Q: The target is a SAM-dependent methyltransferase from Weeksellaceae: MKTGNIEKMSGHWLLAKAGKKVLRPGGKFLTEKMLKQLDINECDTVTEFAPGLGFTAGEILKYNPGSYTGIDADENAVAFLKRKFAETKALFRNGHAAQTGLESESQTKVLGEAMLTIHADHRKAEIIKEAHRVLKTDGLYGIHELALMPEKLDDKVKAHIQRELAEVIKVNARPLTPEEWKQTLEKEGFTILKMETAAMHLLEPKRMIGDEGLLGFLKIAKNMVLQPDTRKRIIRMRNIFRKYERNLCAVIIISRKD

The starting nanobody, numbered sequentially along its chain, is: QVQLQESGGGLVQPGSSLRLSCAASGFTFDEYVMHWVRQAPGKGPEWVSSISTKGRYTNYATSVKGRFSISRDNPSKTLYLQMNSLRPEDSAVYYCAARPPGKPRITGLPFDYRGQGTQVTVSS

Predicted complex (target, then binder):
Amino acid sequence: MKTGNIEKMSGHWLLAKAGKKVLRPGGKFLTEKMLKQLDINECDTVTEFAPGLGFTAGEILKYNPGSYTGIDADENAVAFLKRKFAETKALFRNGHAAQTGLESESQTKVLGEAMLTIHADHRKAEIIKEAHRVLKTDGLYGIHELALMPEKLDDKVKAHIQRELAEVIKVNARPLTPEEWKQTLEKEGFTILKMETAAMHLLEPKRMIGDEGLLGFLKIAKNMVLQPDTRKRIIRMRNIFRKYERNLCAVIIISRKD
Amino acid sequence: QVQLQESGGGLVQPGSSLRLSCAASGFTFDEYVMHWVRQAPGKGPEWVSSISTKGRYTNYATSVKGRFSISRDNPSKTLYLQMNSLRPEDSAVYYCAARPPGKPRITGLPFDYRGQGTQVTVSS
Repeated sequence: MKTGNIEKMSGHWLLAKAGKKVLRPGGKFLTEKMLKQLDINECDTVTEFAPGLGFTAGEILKYNPGSYTGIDADENAVAFLKRKFAETKALFRNGHAAQTGLESESQTKVLGEAMLTIHADHRKAEIIKEAHRVLKTDGLYGIHELALMPEKLDDKVKAHIQRELAEVIKVNARPLTPEEWKQTLEKEGFTILKMETAAMHLLEPKRMIGDEGLLGFLKIAKNMVLQPDTRKRIIRMRNIFRKYERNLCAVIIISRKD
Repeated sequence: QVQLQESGGGLVQPGSSLRLSCAASGFTFDEYVMHWVRQAPGKGPEWVSSISTKGRYTNYATSVKGRFSISRDNPSKTLYLQMNSLRPEDSAVYYCAARPPGKPRITGLPFDYRGQGTQVTVSS
């Protein structure tokens, strides 16, 4: 049968099952900051890679873009998103960010959150190249990703962090340092306009209250009490984020296609 | 002090053309997305068109697409709306509007800055 097994569930679906709506490393604050810097408006044709539960899709629509398309490789995410946004002009389709099927130079804004991190480095490059292809001249590409620190981190330490992250979140995790994120974008033809970092406190109570509101936090706490297997997994994830607090941060980068 | 002054409205026959202008002052015009909004008597405001800061991207309401053309001249800080093939249902007060960069549209309206408007009347 299909696995609804808590032990095998990916970290983002696990958090969603517990009631969490903001799933990105820098939280609601960093997402909102990225969207402000993208300056989405009625002139924009927007594509979001891996919208997940659609928190950011909802925020994007508040800017009243000319059009919005969300592309997610997860069939379950796409089905959920179509229902959640059924009364809006947002379009969602199942697909991969590296091969969107969109026409070249058809988009004015592209963004993705916490989706490059789960890919091997060559696949990150393919996705960034696809973002560059679909963007018009002067179009913007925004990313919000998990990042490593300090900039000079020993390769053995990087590999260890990657293994422990993958074990607790049940998907690969290959974060880069902020400078490495910049260089990866620049290599594919983007000019960096802005970069900001924030602490990786995704699963800390104070941050969860800020992201979900007090009532949302209480709902999550209730679900953790009532769902022991979910609670155990979430606590393991939080412990790894705490263990590597000095080695992990969140980054947003706004870049432009020249 | 931000000021937006619309002009170019008037009374015309169906099928006619009009060109609206909006003179802007008191802000950095080339950093703002500019908009045209119209409001007919007894109706809510209706978004008509928008143009990006450098004029490279434009968008239109379905009701005017193909008939109206938005443009801007950043050196003269002027926004334009060319209205062709006018219809009686285009009759309204037309406003130009500016939205500060990076602000979401929290309500269904408008823009932090708008002018007093110019009346367009298309006789039936």

All structures and outcomes here are a model's predictions, unverified by measurement.

The first round changes threonine 107 to asparagine and glycine 108 to proline in the binder's CDR3, where neither steadily touches the target. Does this variant still hold on as well as before?

A: Yes, it is predicted to hold even better, and becomes the baseline. Asn107 grazes target Asn64, and the Pro108 backbone hydrogen-bonds to it. Proline may stiffen the loop helpfully, but either mutation could be responsible.

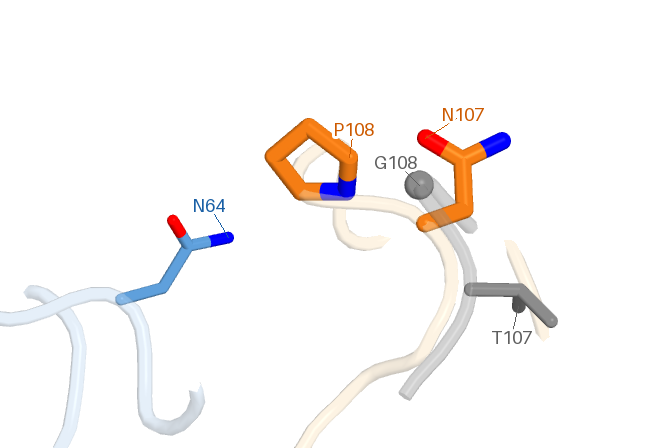
Threonine 107 to asparagine and glycine 108 to proline near target Asn64, with old side chains gray, new ones orange and target residues blue. Only one of the repeated predictions is pictured each time, with dashes for its possible hydrogen bonds; the text counts only contacts that most of the models share.

Q: Next, in CDR3, come arginine 99 to tyrosine and proline 104 to isoleucine. Arg99 salt-bridges target Glu42, rests against Asn41 and Glu42, and hydrogen-bonds to the Ile40 and Tyr63 backbones. Pro104 lies against target Lys62 and Tyr63. Does this weaken or strengthen the grip?

A: It weakens the predicted grip, so the baseline stays. Ile104 keeps proline's contacts, but Tyr99 only brushes target Glu42, and binder Pro108 loses its hydrogen bond. Losing arginine's charge and bonding probably matters most.

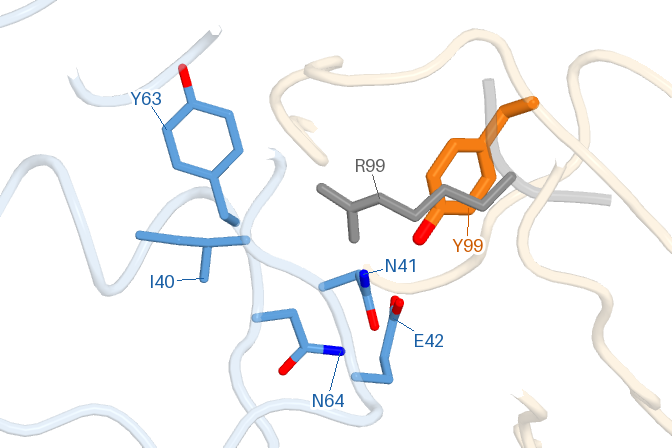
Arginine 99 to tyrosine, near target Ile40, Glu42 and Tyr63.

Q: Binder Gly102 hydrogen-bonds through its backbone to target Asp39, while Leu109, also in CDR3, has no steady contact. Do glycine 102 to isoleucine and leucine 109 to phenylalanine compromise binding?

A: Yes, predicted binding suffers badly, and the binder cannot be placed reliably. The loop may need glycine's small size or flexibility, though this pair cannot establish that.

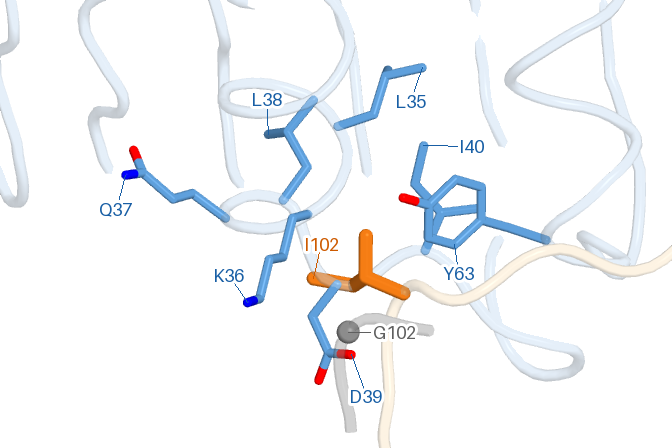
Glycine 102 to isoleucine, overlaid on the baseline pose near target Lys36, Asp39 and Tyr63.

Q: What is the verdict on arginine 99 to asparagine with proline 108 to leucine? The old residues bond to the target's Glu42 region and Asn64, respectively.

A: Unfavourable; computed binding falls sharply, with no dependable pose. Asparagine is probably too short, as well as uncharged, to replace arginine, though losing proline may contribute.

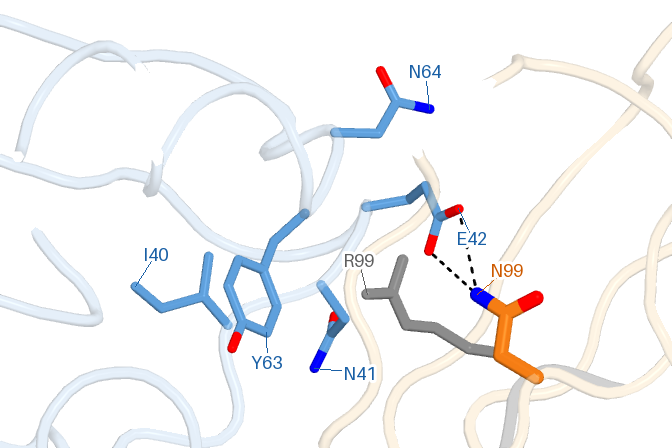
Arginine 99 to asparagine, near target Ile40, Glu42 and Tyr63.

Q: Take arginine 99 to leucine with lysine 103 to isoleucine. Arg99 pairs with target Glu42, while CDR3's Lys103 just skims target Tyr63. Beneficial, detrimental or neutral?

A: Strongly detrimental in the prediction, again without a reliable pose. Leucine's side chain can form neither salt bridges nor hydrogen bonds, a plausible cause, but the two mutations are not separated.

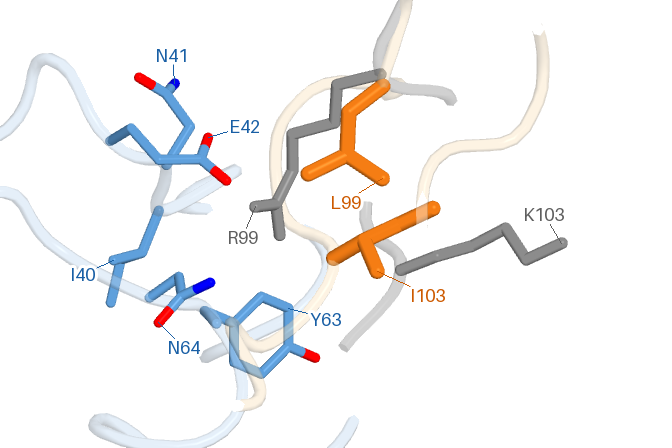
Arginine 99 to leucine and lysine 103 to isoleucine, overlaid on the baseline pose near target Glu42 and Tyr63.

Q: In CDR1, His35 rests against target Glu42. With histidine 35 to lysine, does the binder hold on as well as before?

A: Yes, and better in the model, so this is the new baseline. Lys35 only grazes Glu42, which binder Trp47 now contacts. The binder loses Arg56's packing against target Asp138, Arg105's salt bridge to Glu42 and Pro108's bond to Asn64. A positive charge near Glu42 may help, but these contacts do not readily explain the gain.

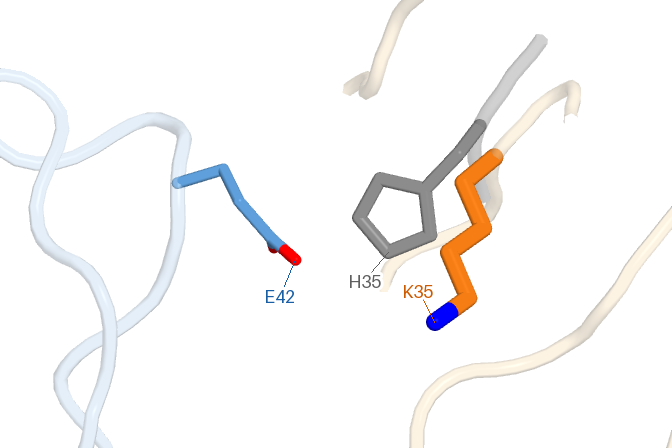
Histidine 35 to lysine, beside target Glu42.

Q: Does lysine 103 to tryptophan, at that light contact with target Tyr63, weaken or strengthen the grip?

A: It greatly weakens the modelled grip. Trp103 touches Tyr63 just as lightly, so the contacts leave the loss unexplained.

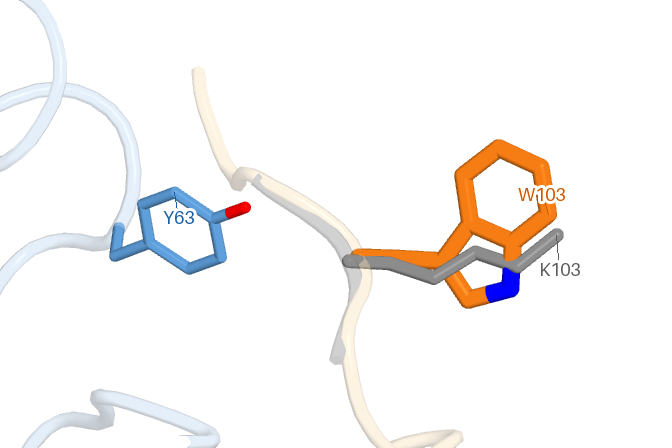
Lysine 103 to tryptophan, beside target Tyr63.

Q: Binder Pro104 lies against target Lys62 and Tyr63, and binder Arg105 shares a backbone hydrogen bond with Lys62. Do proline 104 to tyrosine and arginine 105 to asparagine compromise binding?

A: No, they are a predicted improvement, and both join the baseline. Tyr104 keeps the packing and adds a hydrogen bond to target Glu59. Asn105 keeps the backbone bond and settles against target Asn64, while binder Arg56 regains its packing. Tyrosine's ring and hydroxyl seem suited to this partly polar helix surface, though the credit belongs to the pair.

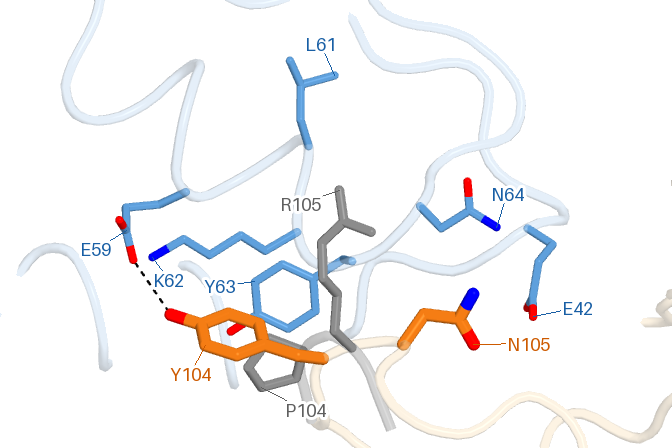
Proline 104 to tyrosine and arginine 105 to asparagine, near target Glu59, Lys62, Tyr63 and Asn64.

Q: What verdict goes to serine 50 to arginine with lysine 103 to arginine? CDR2's Ser50 lightly touches target Glu42 and Cys43, and binder Lys103 still skims Tyr63.

A: Unfavourable; expected binding drops steeply, and no trustworthy pose emerges. Arginine may be too bulky at position 50 despite the nearby negative charge, though the mutation at 103 could also hurt.

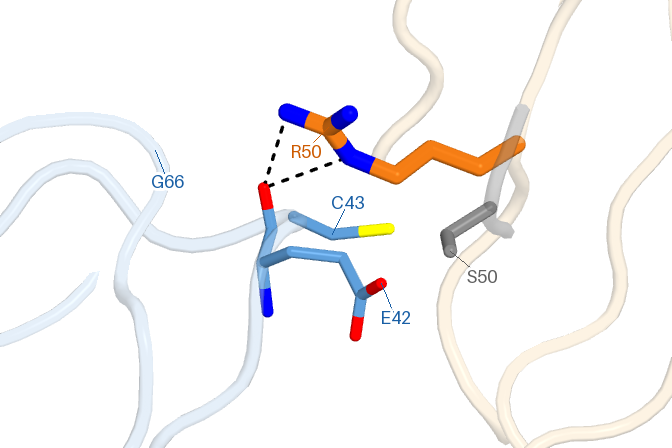
Serine 50 to arginine, near target Glu42, Cys43 and Gly66.

Q: This round changes only glycine 102 to aspartate, where the backbone bonds to target Asp39. Beneficial, detrimental or neutral?

A: Detrimental, by a large predicted margin. Asp102 meets target Lys36, but the Asp39 bond disappears, as do binder Asn105's contacts with Lys62 and Asn64. An added side chain may shift the loop, and Asp39 may repel its charge.

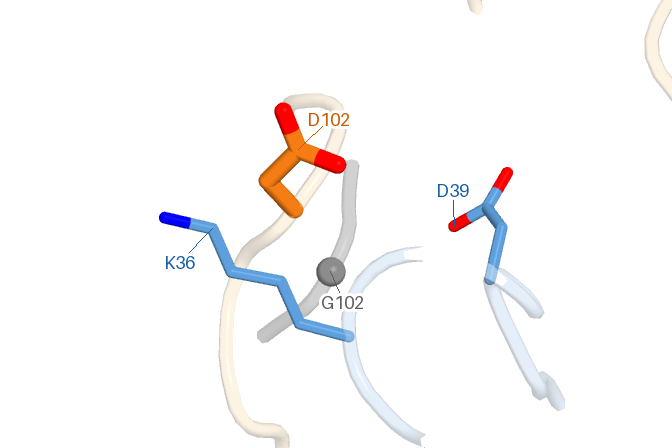
Glycine 102 to aspartate, near target Lys36 and Asp39.

Q: Now consider arginine 99 to histidine and tyrosine 104 to proline, at the contacts centred on target Glu42 and on the Glu59 helix. Does the variant hold on as well?

A: No, it is predicted to hold far less well. His99 merely brushes target Ile40, and Pro104 keeps the packing without the Glu59 bond. Binder Ser50 and Asn105 gain hydrogen bonds to Glu42, apparently too little compensation.

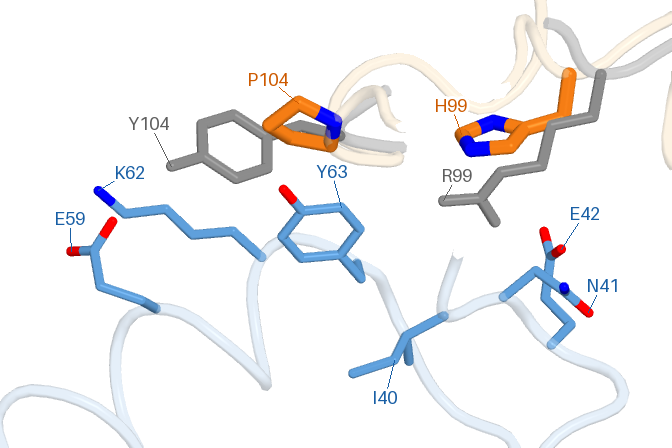
Arginine 99 to histidine and tyrosine 104 to proline, near target Ile40, Glu42, Glu59 and Tyr63.

Q: Does serine 50 to tyrosine alone, at the faint contact with target Glu42 and Cys43, weaken or strengthen the grip?

A: It weakens the computed grip severely, leaving no reliable pose. This isolates position 50 and suggests there is little room for a large side chain.

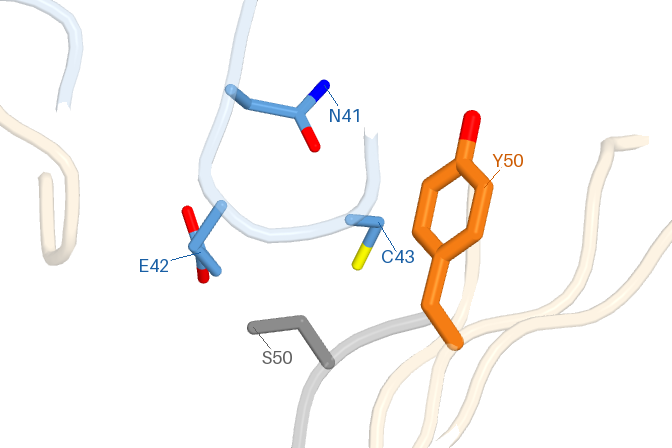
Serine 50 to tyrosine, near target Asn41, Glu42 and Cys43.

Q: Does glycine 102 to proline, at the backbone bond to target Asp39, compromise binding?

A: Yes, heavily, according to the model, which cannot settle on a pose. Proline restricts the backbone and lacks an amide hydrogen. Together with the isoleucine and aspartate variants, this suggests a loop shape that depends on glycine.

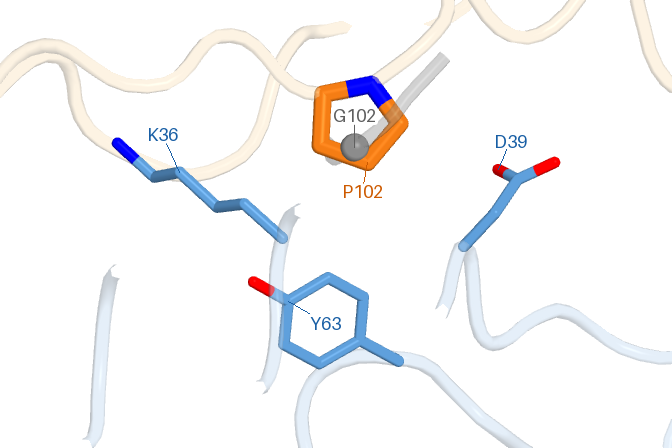
Glycine 102 to proline, near target Lys36, Asp39 and Tyr63.

Q: What is the verdict on serine 50 to isoleucine with arginine 99 to histidine? The serine grazes target Glu42, and the arginine salt-bridges it.

A: Unfavourable; predicted binding goes far down, with no credible placement. Crowding at 50 and loss of the salt bridge at 99 could each contribute.

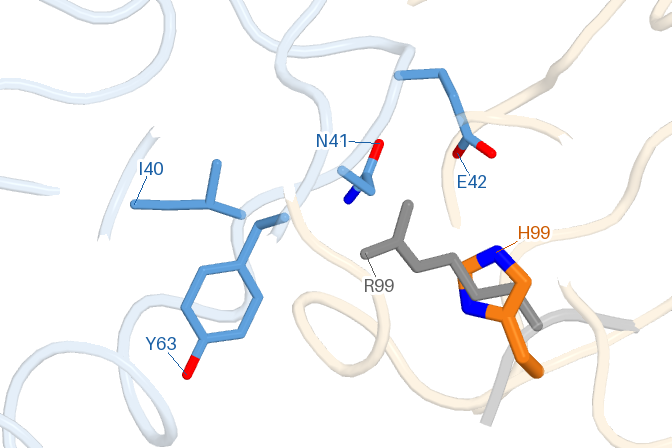
Arginine 99 to histidine, overlaid on the baseline pose near target Ile40, Glu42 and Tyr63.

Q: CDR2's Arg56 lies against target Asp138 and salt-bridges it, as Arg99 does with Glu42. Which label fits arginine 56 to histidine with arginine 99 to isoleucine: beneficial, detrimental or neutral?

A: Detrimental, with a large modelled loss. His56 and Ile99 hardly reach those partners, and binder Lys54 also loses its salt bridge to Asp138. Disrupting charge pairing at both acidic sites is the likely reason.

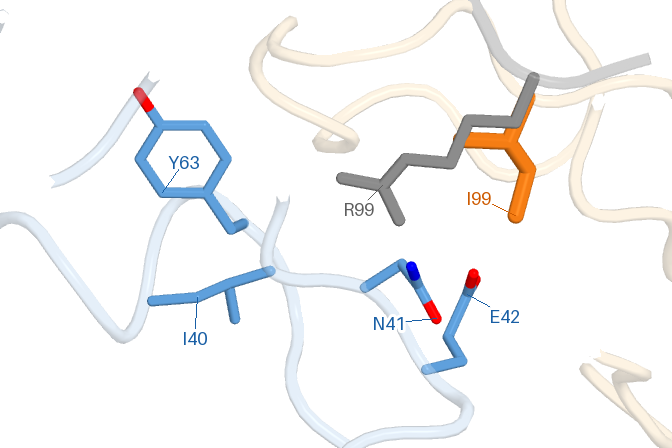
Arginine 99 to isoleucine, near target Ile40, Glu42 and Tyr63.

Q: CDR2's Asn59 hydrogen-bonds to the backbone of target Glu42. With asparagine 59 to serine, does the binder hold on as well?

A: No, it is expected to hold less well. Ser59 keeps the bond and binder Ser50 now rests against Glu42, but binder Lys35 loses the salt bridge to Glu42 that it has in the current baseline. The shorter side chain may alter how this target loop sits.

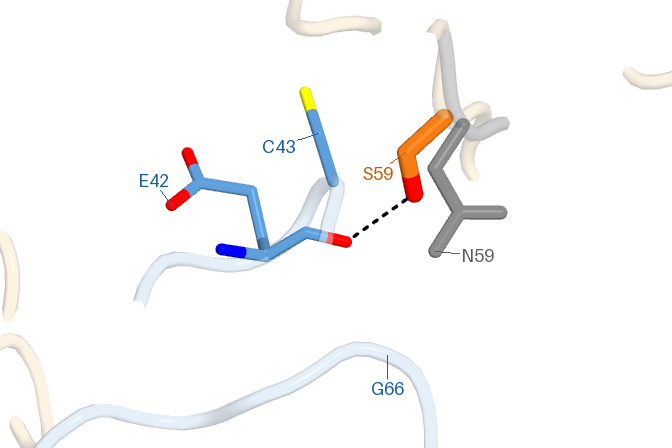
Asparagine 59 to serine, near target Glu42, Cys43 and Gly66.

Q: Which design is best overall?

A: The one combining histidine 35 to lysine, proline 104 to tyrosine, arginine 105 to asparagine, threonine 107 to asparagine and glycine 108 to proline. It is predicted to bind far better than the start, with a confidently modelled interface: QVQLQESGGGLVQPGSSLRLSCAASGFTFDEYVMKWVRQAPGKGPEWVSSISTKGRYTNYATSVKGRFSISRDNPSKTLYLQMNSLRPEDSAVYYCAARPPGKYNINPLPFDYRGQGTQVTVSS

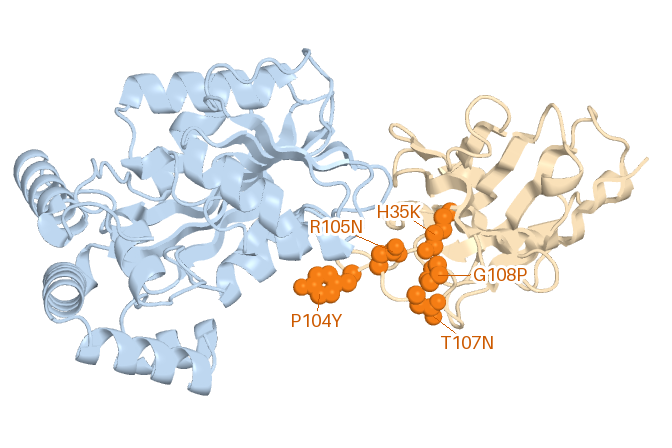
The final complex, with the target pale blue, the binder pale orange and the mutated side chains as orange spheres.

Q: What does this target want from a binder?

A: The predictions favor positive side chains facing its acidic loops: binder Arg99 and Lys35 at target Glu42, and binder Lys54 and Arg56 at target Asp138. Arg99 looks central because it also bonds to the target backbone. Every variant replacing it fares worse, although each carries a second mutation.

In CDR3, they favor glycine at 102 beside target Asp39, Tyr104 with Asn105 along target Glu59 to Asn64, and the Asn107 and Pro108 pair. In CDR2, they favor a small residue at 50 and asparagine over serine at 59. Binder Val33, Trp47 and Tyr57 supply packing, though no round tests them.

The predictions argue against bulk at 50, replacing Gly102 or Arg99, and tryptophan at 103, where even a residue that scarcely meets the target appears to matter.